The target is an Hpt domain-containing protein from Raoultibacter.

Target sequence: MLDETQIDDLIAHGVDYRGGVERFGGNAAMFEKFIFRYLDDDHYELLVQAIEAGDAEEGFRVAHTLKGVVGNLSFASYFELLEPLTEALRAGDIDAARPLMPSVAKAHEDVTAALERTRS

Starting nanobody, numbered sequentially along its chain: QVQLVESGGGLVQAGGSLRLSCAASRSDLIFAIMGWYRQAPGKQRELVADITFLGDTDYADSVKGRFTIARDNAKNTAYLQMNSLKPEDTAVYYCNADPFGSAGLNLWGQGTQVTVSS

Here is the predicted structure of the unmutated complex.
């Protein structure tokens, strides 16, 4: 179980902890287990690779899945940033998708760093 | 070994209904996003519907109001209820499970043919 300082750090870096626990039926232990599984997830890296390759079809598949992952984990701001990116890739528009990546990258980095600090 | 088992495809007249099932053989897939993609001859594979463990759903615009996705977490199974079928729904339907926390593992079923005759 995380203490209040750890919870505050997660919230400050994009994890809607209270909303996430509520979505898990009040099961904080299960929610806490699941957010740390994000550190082993590779969809963000696959998204970067698809964008660099100009592969909008694969980019859409991966972005759509990543949006579902971060939505389940209640990474609320990250989820919101993925919405327009996913729609650009659905439309096959790599040129519209590419400028959206810096904000997505920062959201990914923020949650990852907070999770790593908390796991120790 | 992780495995997806599909069933429920077939031939149906326009206006008819079919229900597809996809059972995942491992309990660790209960947290995967499960869904259905379809591919018609000469076309690219497209998302039809998916559902998260927590029950959030997404649908292609072309199927909204006609198709319903659901999952039974106790059976680790996703279902696609397809109503008011049209000839343009004819395709091979593929179950998909994309578990997070896996090193790029993206699982696909073998596909089931859905044919809607006019």
């Amino acid at each position: 179980m995380l203490d209040e300082t750890q919870i505050d750090d997660l919230i400050a870096h994009g994890v809607d902890y209270r909303g996430g626990v509520e979505r898990f039926g009040g099961n904080a232990a299960m929610f806490e287990k699941f957010i740390f599984r994000y550190l082993d997830d590779d969809h963000y890296e696959l998204l970067v690779q698809a964008i660099e390759a100009g592969d909008a079809e694969e980019g859409f598949r991966v972005a759509h899945t990543l949006k579902g992952v971060v939505g389940n984990l209640s990474f609320a701001s990250y989820f919101e940033l993925l919405e327009p990116l996913t729609e650009a890739l659905r439309a096959g528009d790599i040129d519209a998708a590419r400028p959206l990546m810096p904000s997505v990258a920062k959201a990914h980095e923020d949650v990852t760093a907070a999770l790593e600090r908390t796991r120790s | 070994q992780v495995q997806l088992v599909e069933s429920g495809g077939g031939l149906v007249q326009a206006g008819g209904s079919l229900r597809l099932s996809c059972a995942a053989s491992r309990s660790d897939l209960i947290f995967a996003i499960m869904g259905w993609y379809r591919q018609a001859p000469g076309k690219q594979r497209e998302l039809v519907a998916d559902i998260t463990f927590l029950g959030d759903t997404d649908y292609a615009d072309s199927v909204k109001g006609r198709f319903t996705i659901a999952r039974d977490n106790a059976k680790n199974t996703a279902y696609l209820q397809m109503n008011s079928l049209k000839p343009e729904d004819t395709a091979v339907y593929y179950c998909n499970a994309d578990p997070f926390g896996s090193a790029g593992l993206n699982l696909w079923g073998q596909g089931t043919q859905v044919t809607v005759s006019s």

All structures and binding outcomes here come from prediction, not from measurement.

## Mutant 1: Leu54

With leucine 54 to lysine installed in CDR2, the nanobody is predicted to be an inferior binder. Neither version can be placed reliably on the target, so contacts cannot explain the loss. The starting design remains the running best.

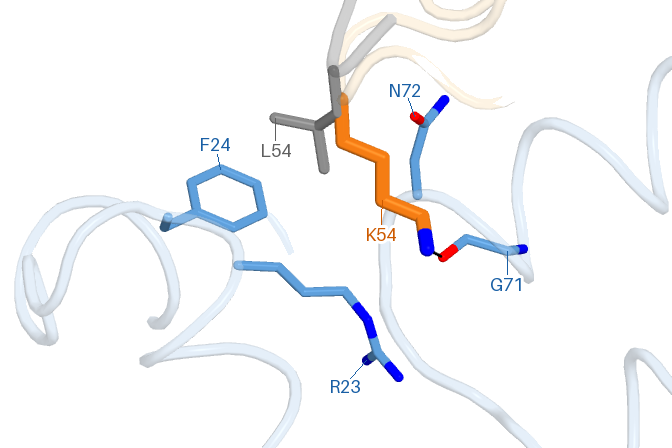
Leucine 54 to lysine, with the old side chain gray, the new one orange, and target Arg23, Phe24, Gly71 and Asn72 blue. Each close-up shows one of several predicted models, with close polar atoms joined by dashes; a bond that most other predictions lack is treated as absent in the text.

## Mutant 2: Asp56

The predicted consequence of aspartate 56 to arginine is weakened binding. This replacement reverses a charge in CDR2, but with the binding geometry uncertain before and after, no particular interaction can be blamed.

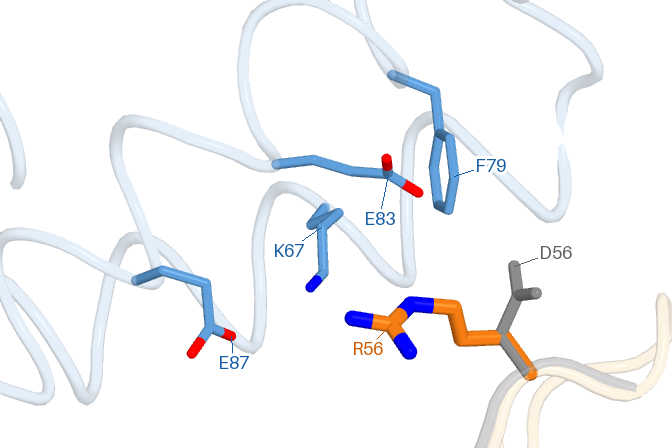
Aspartate 56 to arginine, with the old binder overlaid on the new pose, beside target Lys67, Phe79, Glu83 and Glu87.

## Mutant 3: Leu54

For leucine 54 to glycine, the computed effect is unfavorable for binding. Glycine removes a hydrophobic side chain and makes CDR2 more flexible, though there is still no dependable model of the complex to show whether either matters.

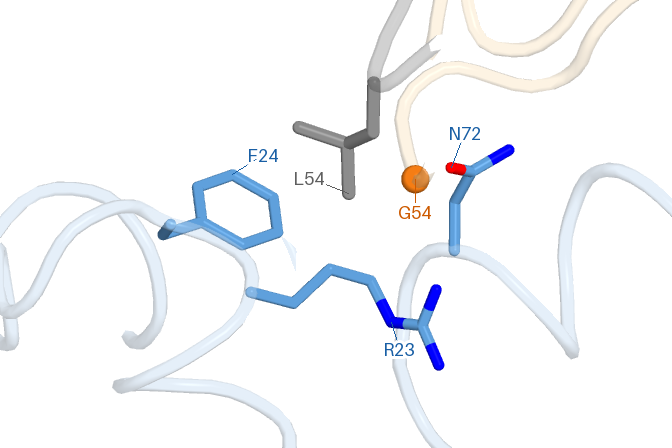
Leucine 54 to glycine, near target Arg23, Phe24 and Asn72.

## Mutant 4: Asp50 and Asn106

With aspartate 50 to serine in CDR2 and asparagine 106 to histidine in CDR3, the binder is expected to prove inferior. Its placement stays uncertain, and the effects of the two replacements cannot be separated. Neither is kept at this stage.

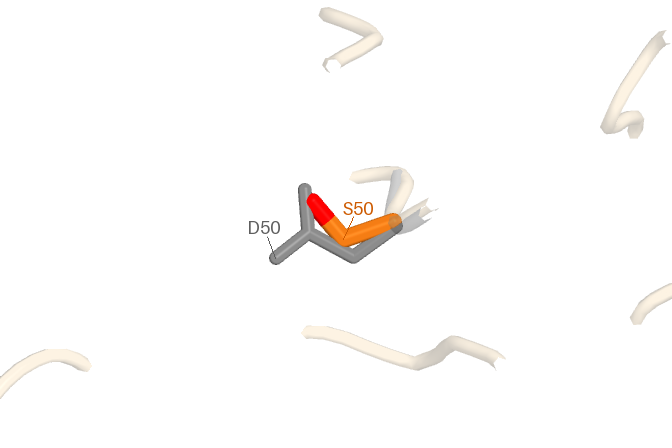
Aspartate 50 to serine, with the old binder overlaid on the new pose and no target residue near enough to draw.

## Mutant 5: Phe53 and Pro99

Changing phenylalanine 53 to tyrosine in CDR2 and proline 99 to glycine in CDR3 greatly strengthens predicted binding. A well-defined complex now appears. Tyr53 rests against target Phe34 and makes a backbone hydrogen bond to target Asn72, while Gly99 only grazes target Asp41 and His43.

The new hydroxyl has no evident partner on the target. Removing proline may free CDR3 to take a more suitable shape, but neither replacement is tested alone. Both pass into the running best.

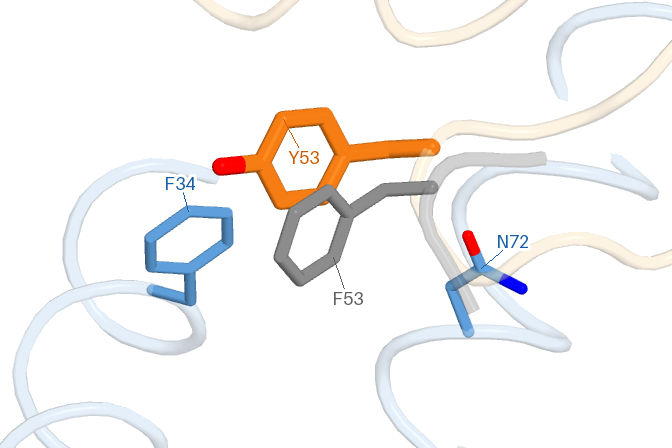
Phenylalanine 53 to tyrosine, with target Phe34 and Asn72.

## Mutant 6: Leu54

For leucine 54 to alanine, the modelled effect is strongly unfavorable. In the running best, this CDR2 leucine lies against target Arg23, Phe24 and Asn72, with a backbone hydrogen bond to the last. With alanine, the complex is no longer well defined. Alanine could still offer the backbone bond, so the likely loss is the leucine's hydrophobic bulk.

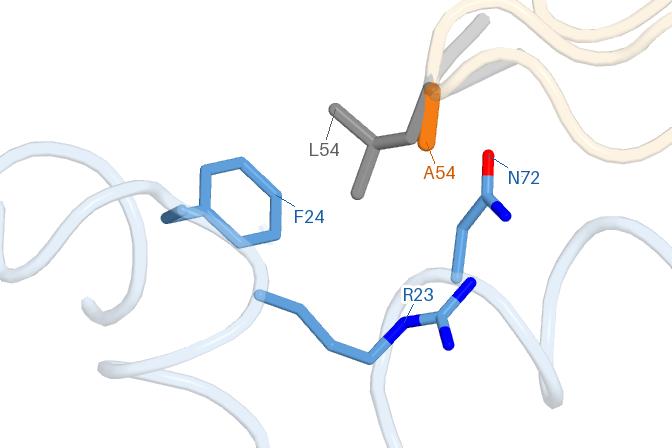
Leucine 54 to alanine, overlaid on the earlier design's pose, with target Arg23, Phe24 and Asn72.

## Mutant 7: Thr52

With threonine 52 to tyrosine installed in CDR2, the binder is predicted to be far inferior. Thr52 sits against target Gly68 and hydrogen-bonds to target Asn72, whereas the mutant finds no reliable placement. A glycine in a helix lets a partner approach closely, which probably leaves room for threonine but not for an aromatic ring.

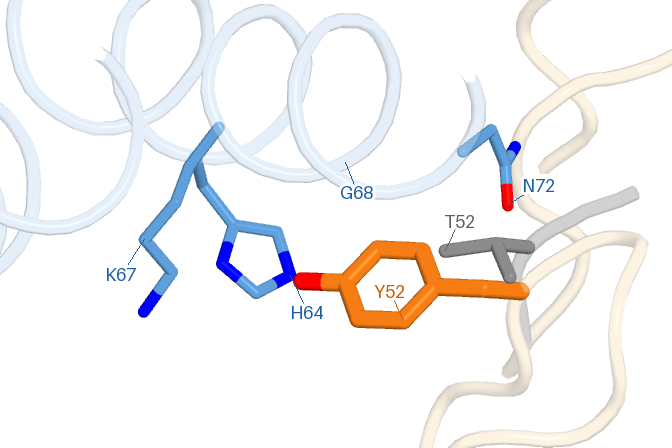
Threonine 52 to tyrosine, with target His64, Lys67, Gly68 and Asn72.

## Mutant 8: Asn106

The computed consequence of asparagine 106 to histidine is strengthened binding. Asn106 in CDR3 contacts and hydrogen-bonds to target Arg61. His106 instead bonds to target Asp42 and leans on target His43 and Leu46.

The imidazole ring offers both a polar group and a flat packing surface, which seems to outweigh binder Phe100 losing its packing against target Arg37 and Tyr38. His106 joins the running best.

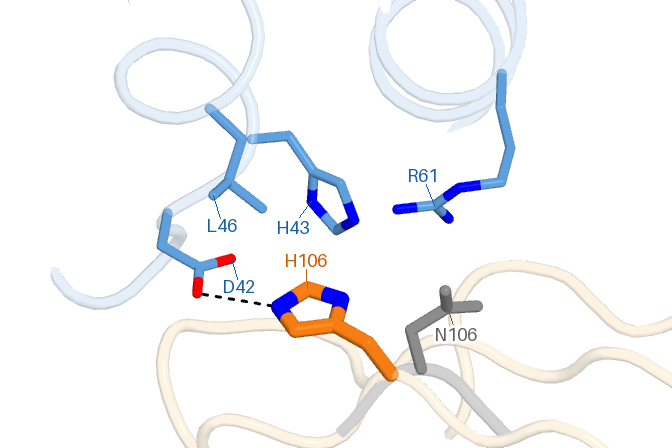
Asparagine 106 to histidine, with target Asp42, His43, Leu46 and Arg61.

## Mutant 9: Gly101 and His106

For glycine 101 to valine with histidine 106 to asparagine, both in CDR3, the predicted effect is strongly unfavorable. Gly101 brushes target Arg37, Asp40 and Asp41, while Val101 presses against that arginine. Binder Phe100 trades its backbone hydrogen bond to the same arginine for packing.

The restored Asn106 bonds to target Arg61 again, giving up the histidine's contacts. That reversal probably explains part of the loss, and valine may also constrain the loop, but its share is not isolated.

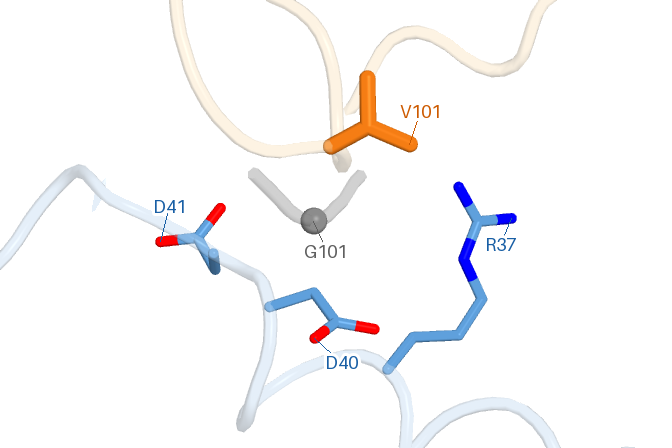
Glycine 101 to valine, with target Arg37, Asp40 and Asp41.

## Mutant 10: Gly99

With glycine 99 to leucine in CDR3, the binder is expected to prove far inferior. Gly99 hardly meets target Asp41 and His43, yet leucine here leaves the whole docking arrangement uncertain. Such faint contacts do not explain the loss; the loop may need glycine's small size or backbone freedom.

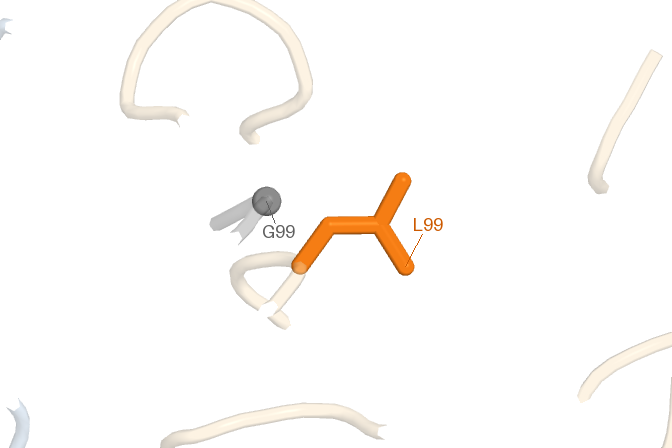
Glycine 99 to leucine, with no target residue near enough to draw.

## Mutant 11: Phe100 and Ser102

Changing phenylalanine 100 to valine and serine 102 to asparagine in CDR3 greatly weakens modelled binding. Phe100 nestles against target Phe34, Asn72 and Leu73. Val100 keeps the backbone hydrogen bond to target Arg37 but lies against target Arg37 and Val69 instead. Position 102 stays peripheral, and binder Tyr37 gains contact with target Arg61.

Losing the ring from a largely hydrophobic patch is a plausible cause, although Asn102 may contribute.

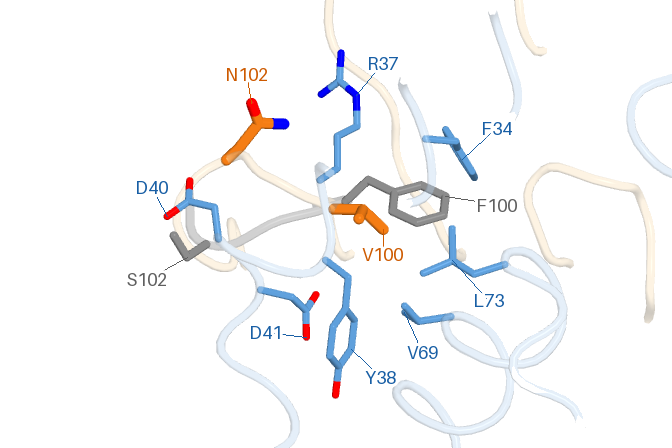
Phenylalanine 100 to valine and serine 102 to asparagine, with target residues including Phe34, Arg37, Asp40, Val69 and Leu73.

## Mutant 12: Asp50

For aspartate 50 to serine in CDR2, the predicted effect is favorable for binding. Asp50 both presses on and hydrogen-bonds to target His64, and serine keeps only the bond. Binder Asp58 also switches from packing against that histidine to hydrogen-bonding with it. A smaller, neutral residue may relieve crowding or repulsion near Asp58.

Ser50 enters the running best. Together, Ser50 and His106 are unfavorable in mutant 4, so their benefit appears to depend on the background containing Tyr53 and Gly99.

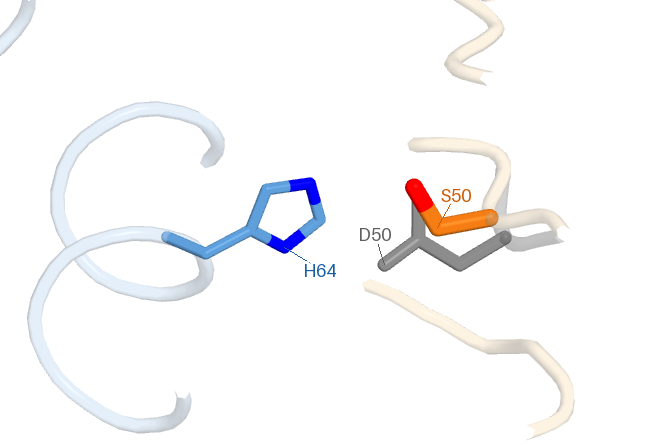
Aspartate 50 to serine, with target His64.

## Mutant 13: Ser50 and Leu54

With serine 50 to glutamate and leucine 54 to glutamine installed in CDR2, the binder is computed to be far inferior. In the running best, Ser50 bonds to target His64 and Leu54 covers target Arg23, Phe24 and Asn72. The mutant has no trustworthy binding geometry. Glutamate brings back charge with extra length, and glutamine makes a hydrophobic position polar; either could be responsible.

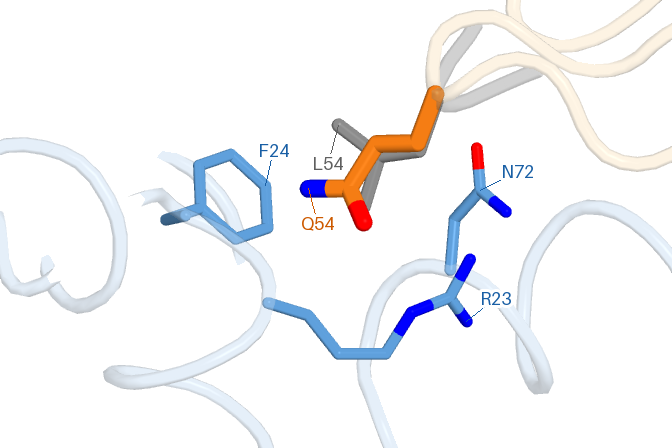
Leucine 54 to glutamine, overlaid on the earlier design's pose, with target Arg23, Phe24 and Asn72.

## Mutant 14: Ala32

The expected consequence of alanine 32 to leucine in CDR1 is weakened binding. Alanine scarcely reaches target Val69 and Asn72, whereas leucine settles against target Phe34 and Val69.

Elsewhere, binder Thr52 gains packing with target Asn72, and binder Phe100 shifts from that residue toward target Arg37 and Tyr38. The backbone hydrogen bonds from binder Gly101 to target Asp41 and from binder Ala103 to target Asp40 disappear. Filling this space seems to displace CDR3.

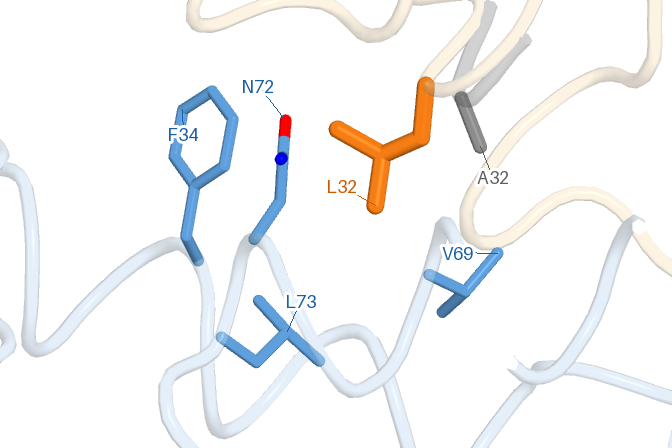
Alanine 32 to leucine, with target Phe34, Val69, Asn72 and Leu73.

## Mutant 15: Asp56 and Phe100

For aspartate 56 to phenylalanine in CDR2 with phenylalanine 100 to tyrosine in CDR3, the modelled effect is strongly unfavorable. Asp56 forms a salt bridge with target Arg23 and a hydrogen bond to target Asn72, while Phe56 merely rests on the arginine.

Tyr100 retains much of the old ring's packing and adds hydrogen bonds to the backbone of target Phe34 and Tyr38, but binder Ala103 loses its bond to target Asp40. The lost polar interactions may outweigh the new ones, though the blame cannot be divided between the replacements.

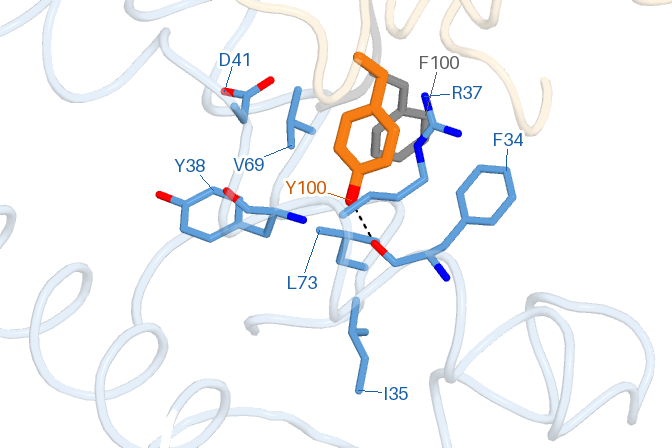
Phenylalanine 100 to tyrosine, with target residues including Phe34, Arg37, Tyr38, Val69 and Leu73.

## Mutant 16: Gly104

With glycine 104 to leucine in CDR3, the binder is predicted to be far inferior. Gly104 makes a backbone hydrogen bond to target Asp42, which leucine only skims. Among other shifts, binder Ala103 loses its bond to target Asp40 and binder Ile30 its packing against target Arg37. A bulky side chain probably keeps the loop's backbone from lying along this acidic stretch.

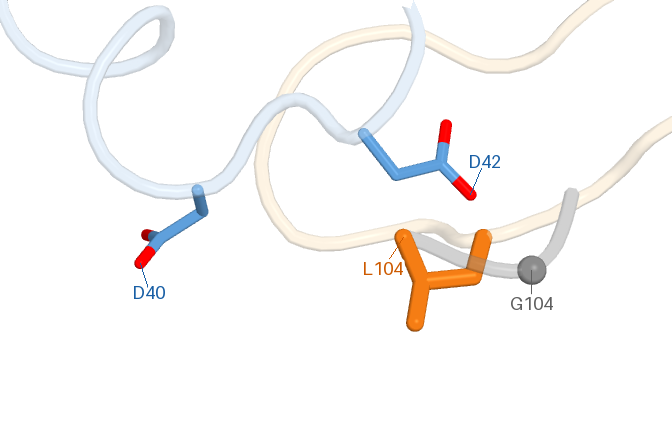
Glycine 104 to leucine, with target Asp40 and Asp42.

## Mutant 17: Ile30 and Gly104

Changing isoleucine 30 to asparagine in CDR1 and glycine 104 to arginine in CDR3 greatly weakens computed binding. Ile30 lies against target Phe34 and Arg37, while Asn30 just brushes the latter. Arg104 gives up glycine's backbone bond to target Asp42 but rests on that residue, bonds to the backbone of target Asp40 and forms a salt bridge with target Glu45.

Elsewhere, binder Leu54 loses contact with target Arg23, binder Phe100 loses its bond to target Arg37, and binder Asp98 moves its hydrogen bond from target His43 to Thr65. Complementary charge apparently cannot offset these disturbances, which either replacement could cause.

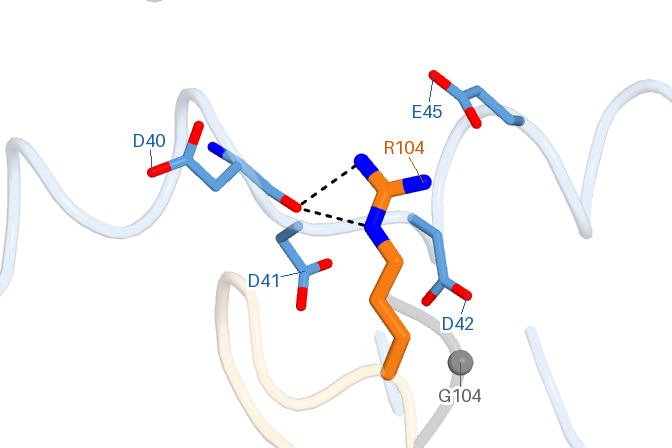
Glycine 104 to arginine, with target Asp40, Asp41, Asp42 and Glu45.

## Mutant 18: Ser102

For serine 102 to tyrosine in CDR3, the predicted effect is about neutral. Serine makes only glancing contact with target Arg37, Asp40 and Asp41, whereas tyrosine lies against the arginine and hydrogen-bonds to it. Binder Asp98 gains a bond to target Thr65, but binder Ala103 loses its hold on target Asp40 and Asp42. Gains and losses appear to cancel, and the running best keeps Ser102.

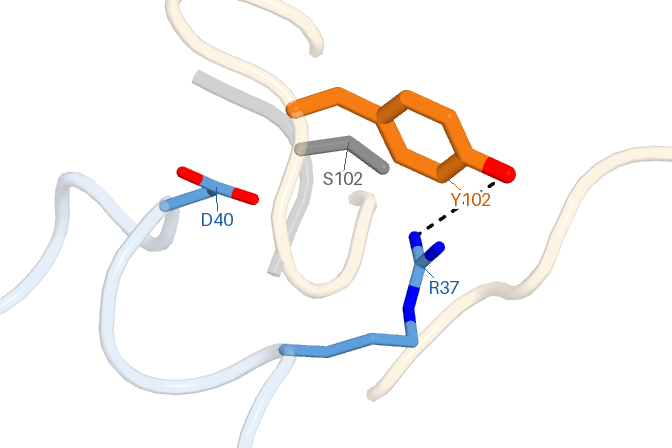
Serine 102 to tyrosine, with target Arg37 and Asp40.

## What the predictions favor

The overall best is mutant 12, which carries aspartate 50 to serine, phenylalanine 53 to tyrosine, proline 99 to glycine and asparagine 106 to histidine. It is predicted to bind far better than the starting design, through a confidently modelled interface.

Final sequence: QVQLVESGGGLVQAGGSLRLSCAASRSDLIFAIMGWYRQAPGKQRELVASITYLGDTDYADSVKGRFTIARDNAKNTAYLQMNSLKPEDTAVYYCNADGFGSAGLHLWGQGTQVTVSS

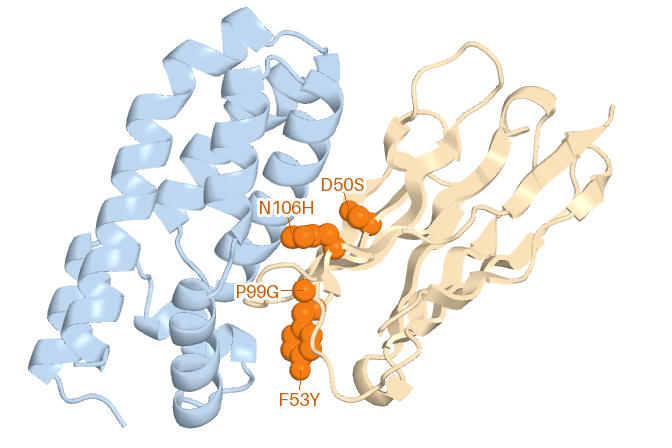
The whole final complex, with the target pale blue, the binder pale orange and side chains that differ from the start as orange spheres.

In CDR2, the predictions favor small polar residues at 50 and 52: serine facing target His64, and threonine facing target Gly68 and Asn72. They favor hydrophobic leucine at 54 against target Arg23 and Phe24. The best model also places aromatic Tyr53 on target Phe34 and pairs acidic Asp56 with target Arg23, though Tyr53 is supported only jointly with Gly99.

In CDR3, they favor glycine at 99 and 104, histidine at 106 beside target Asp42, His43 and Leu46, and probably phenylalanine at 100 on target Phe34, Val69 and Leu73. This arrangement lets the loop's backbone hydrogen-bond along target Asp40 to Asp42. Binder Ile30 adds hydrophobic contact. Further support comes from untested positions, including binder Asp58 and Asp98, which form salt bridges with target Arg90 and Arg61 respectively, and framework Tyr37, Leu47 and Trp108, which cover the target helix from Phe60 to His64.

The predictions disfavor bulky side chains at binder positions 32, 52, 99 and 104, and small or polar ones at 54. Above all, they discourage adding side-chain contacts at the expense of CDR3's backbone hydrogen bonds, a trade that at best breaks even in these models.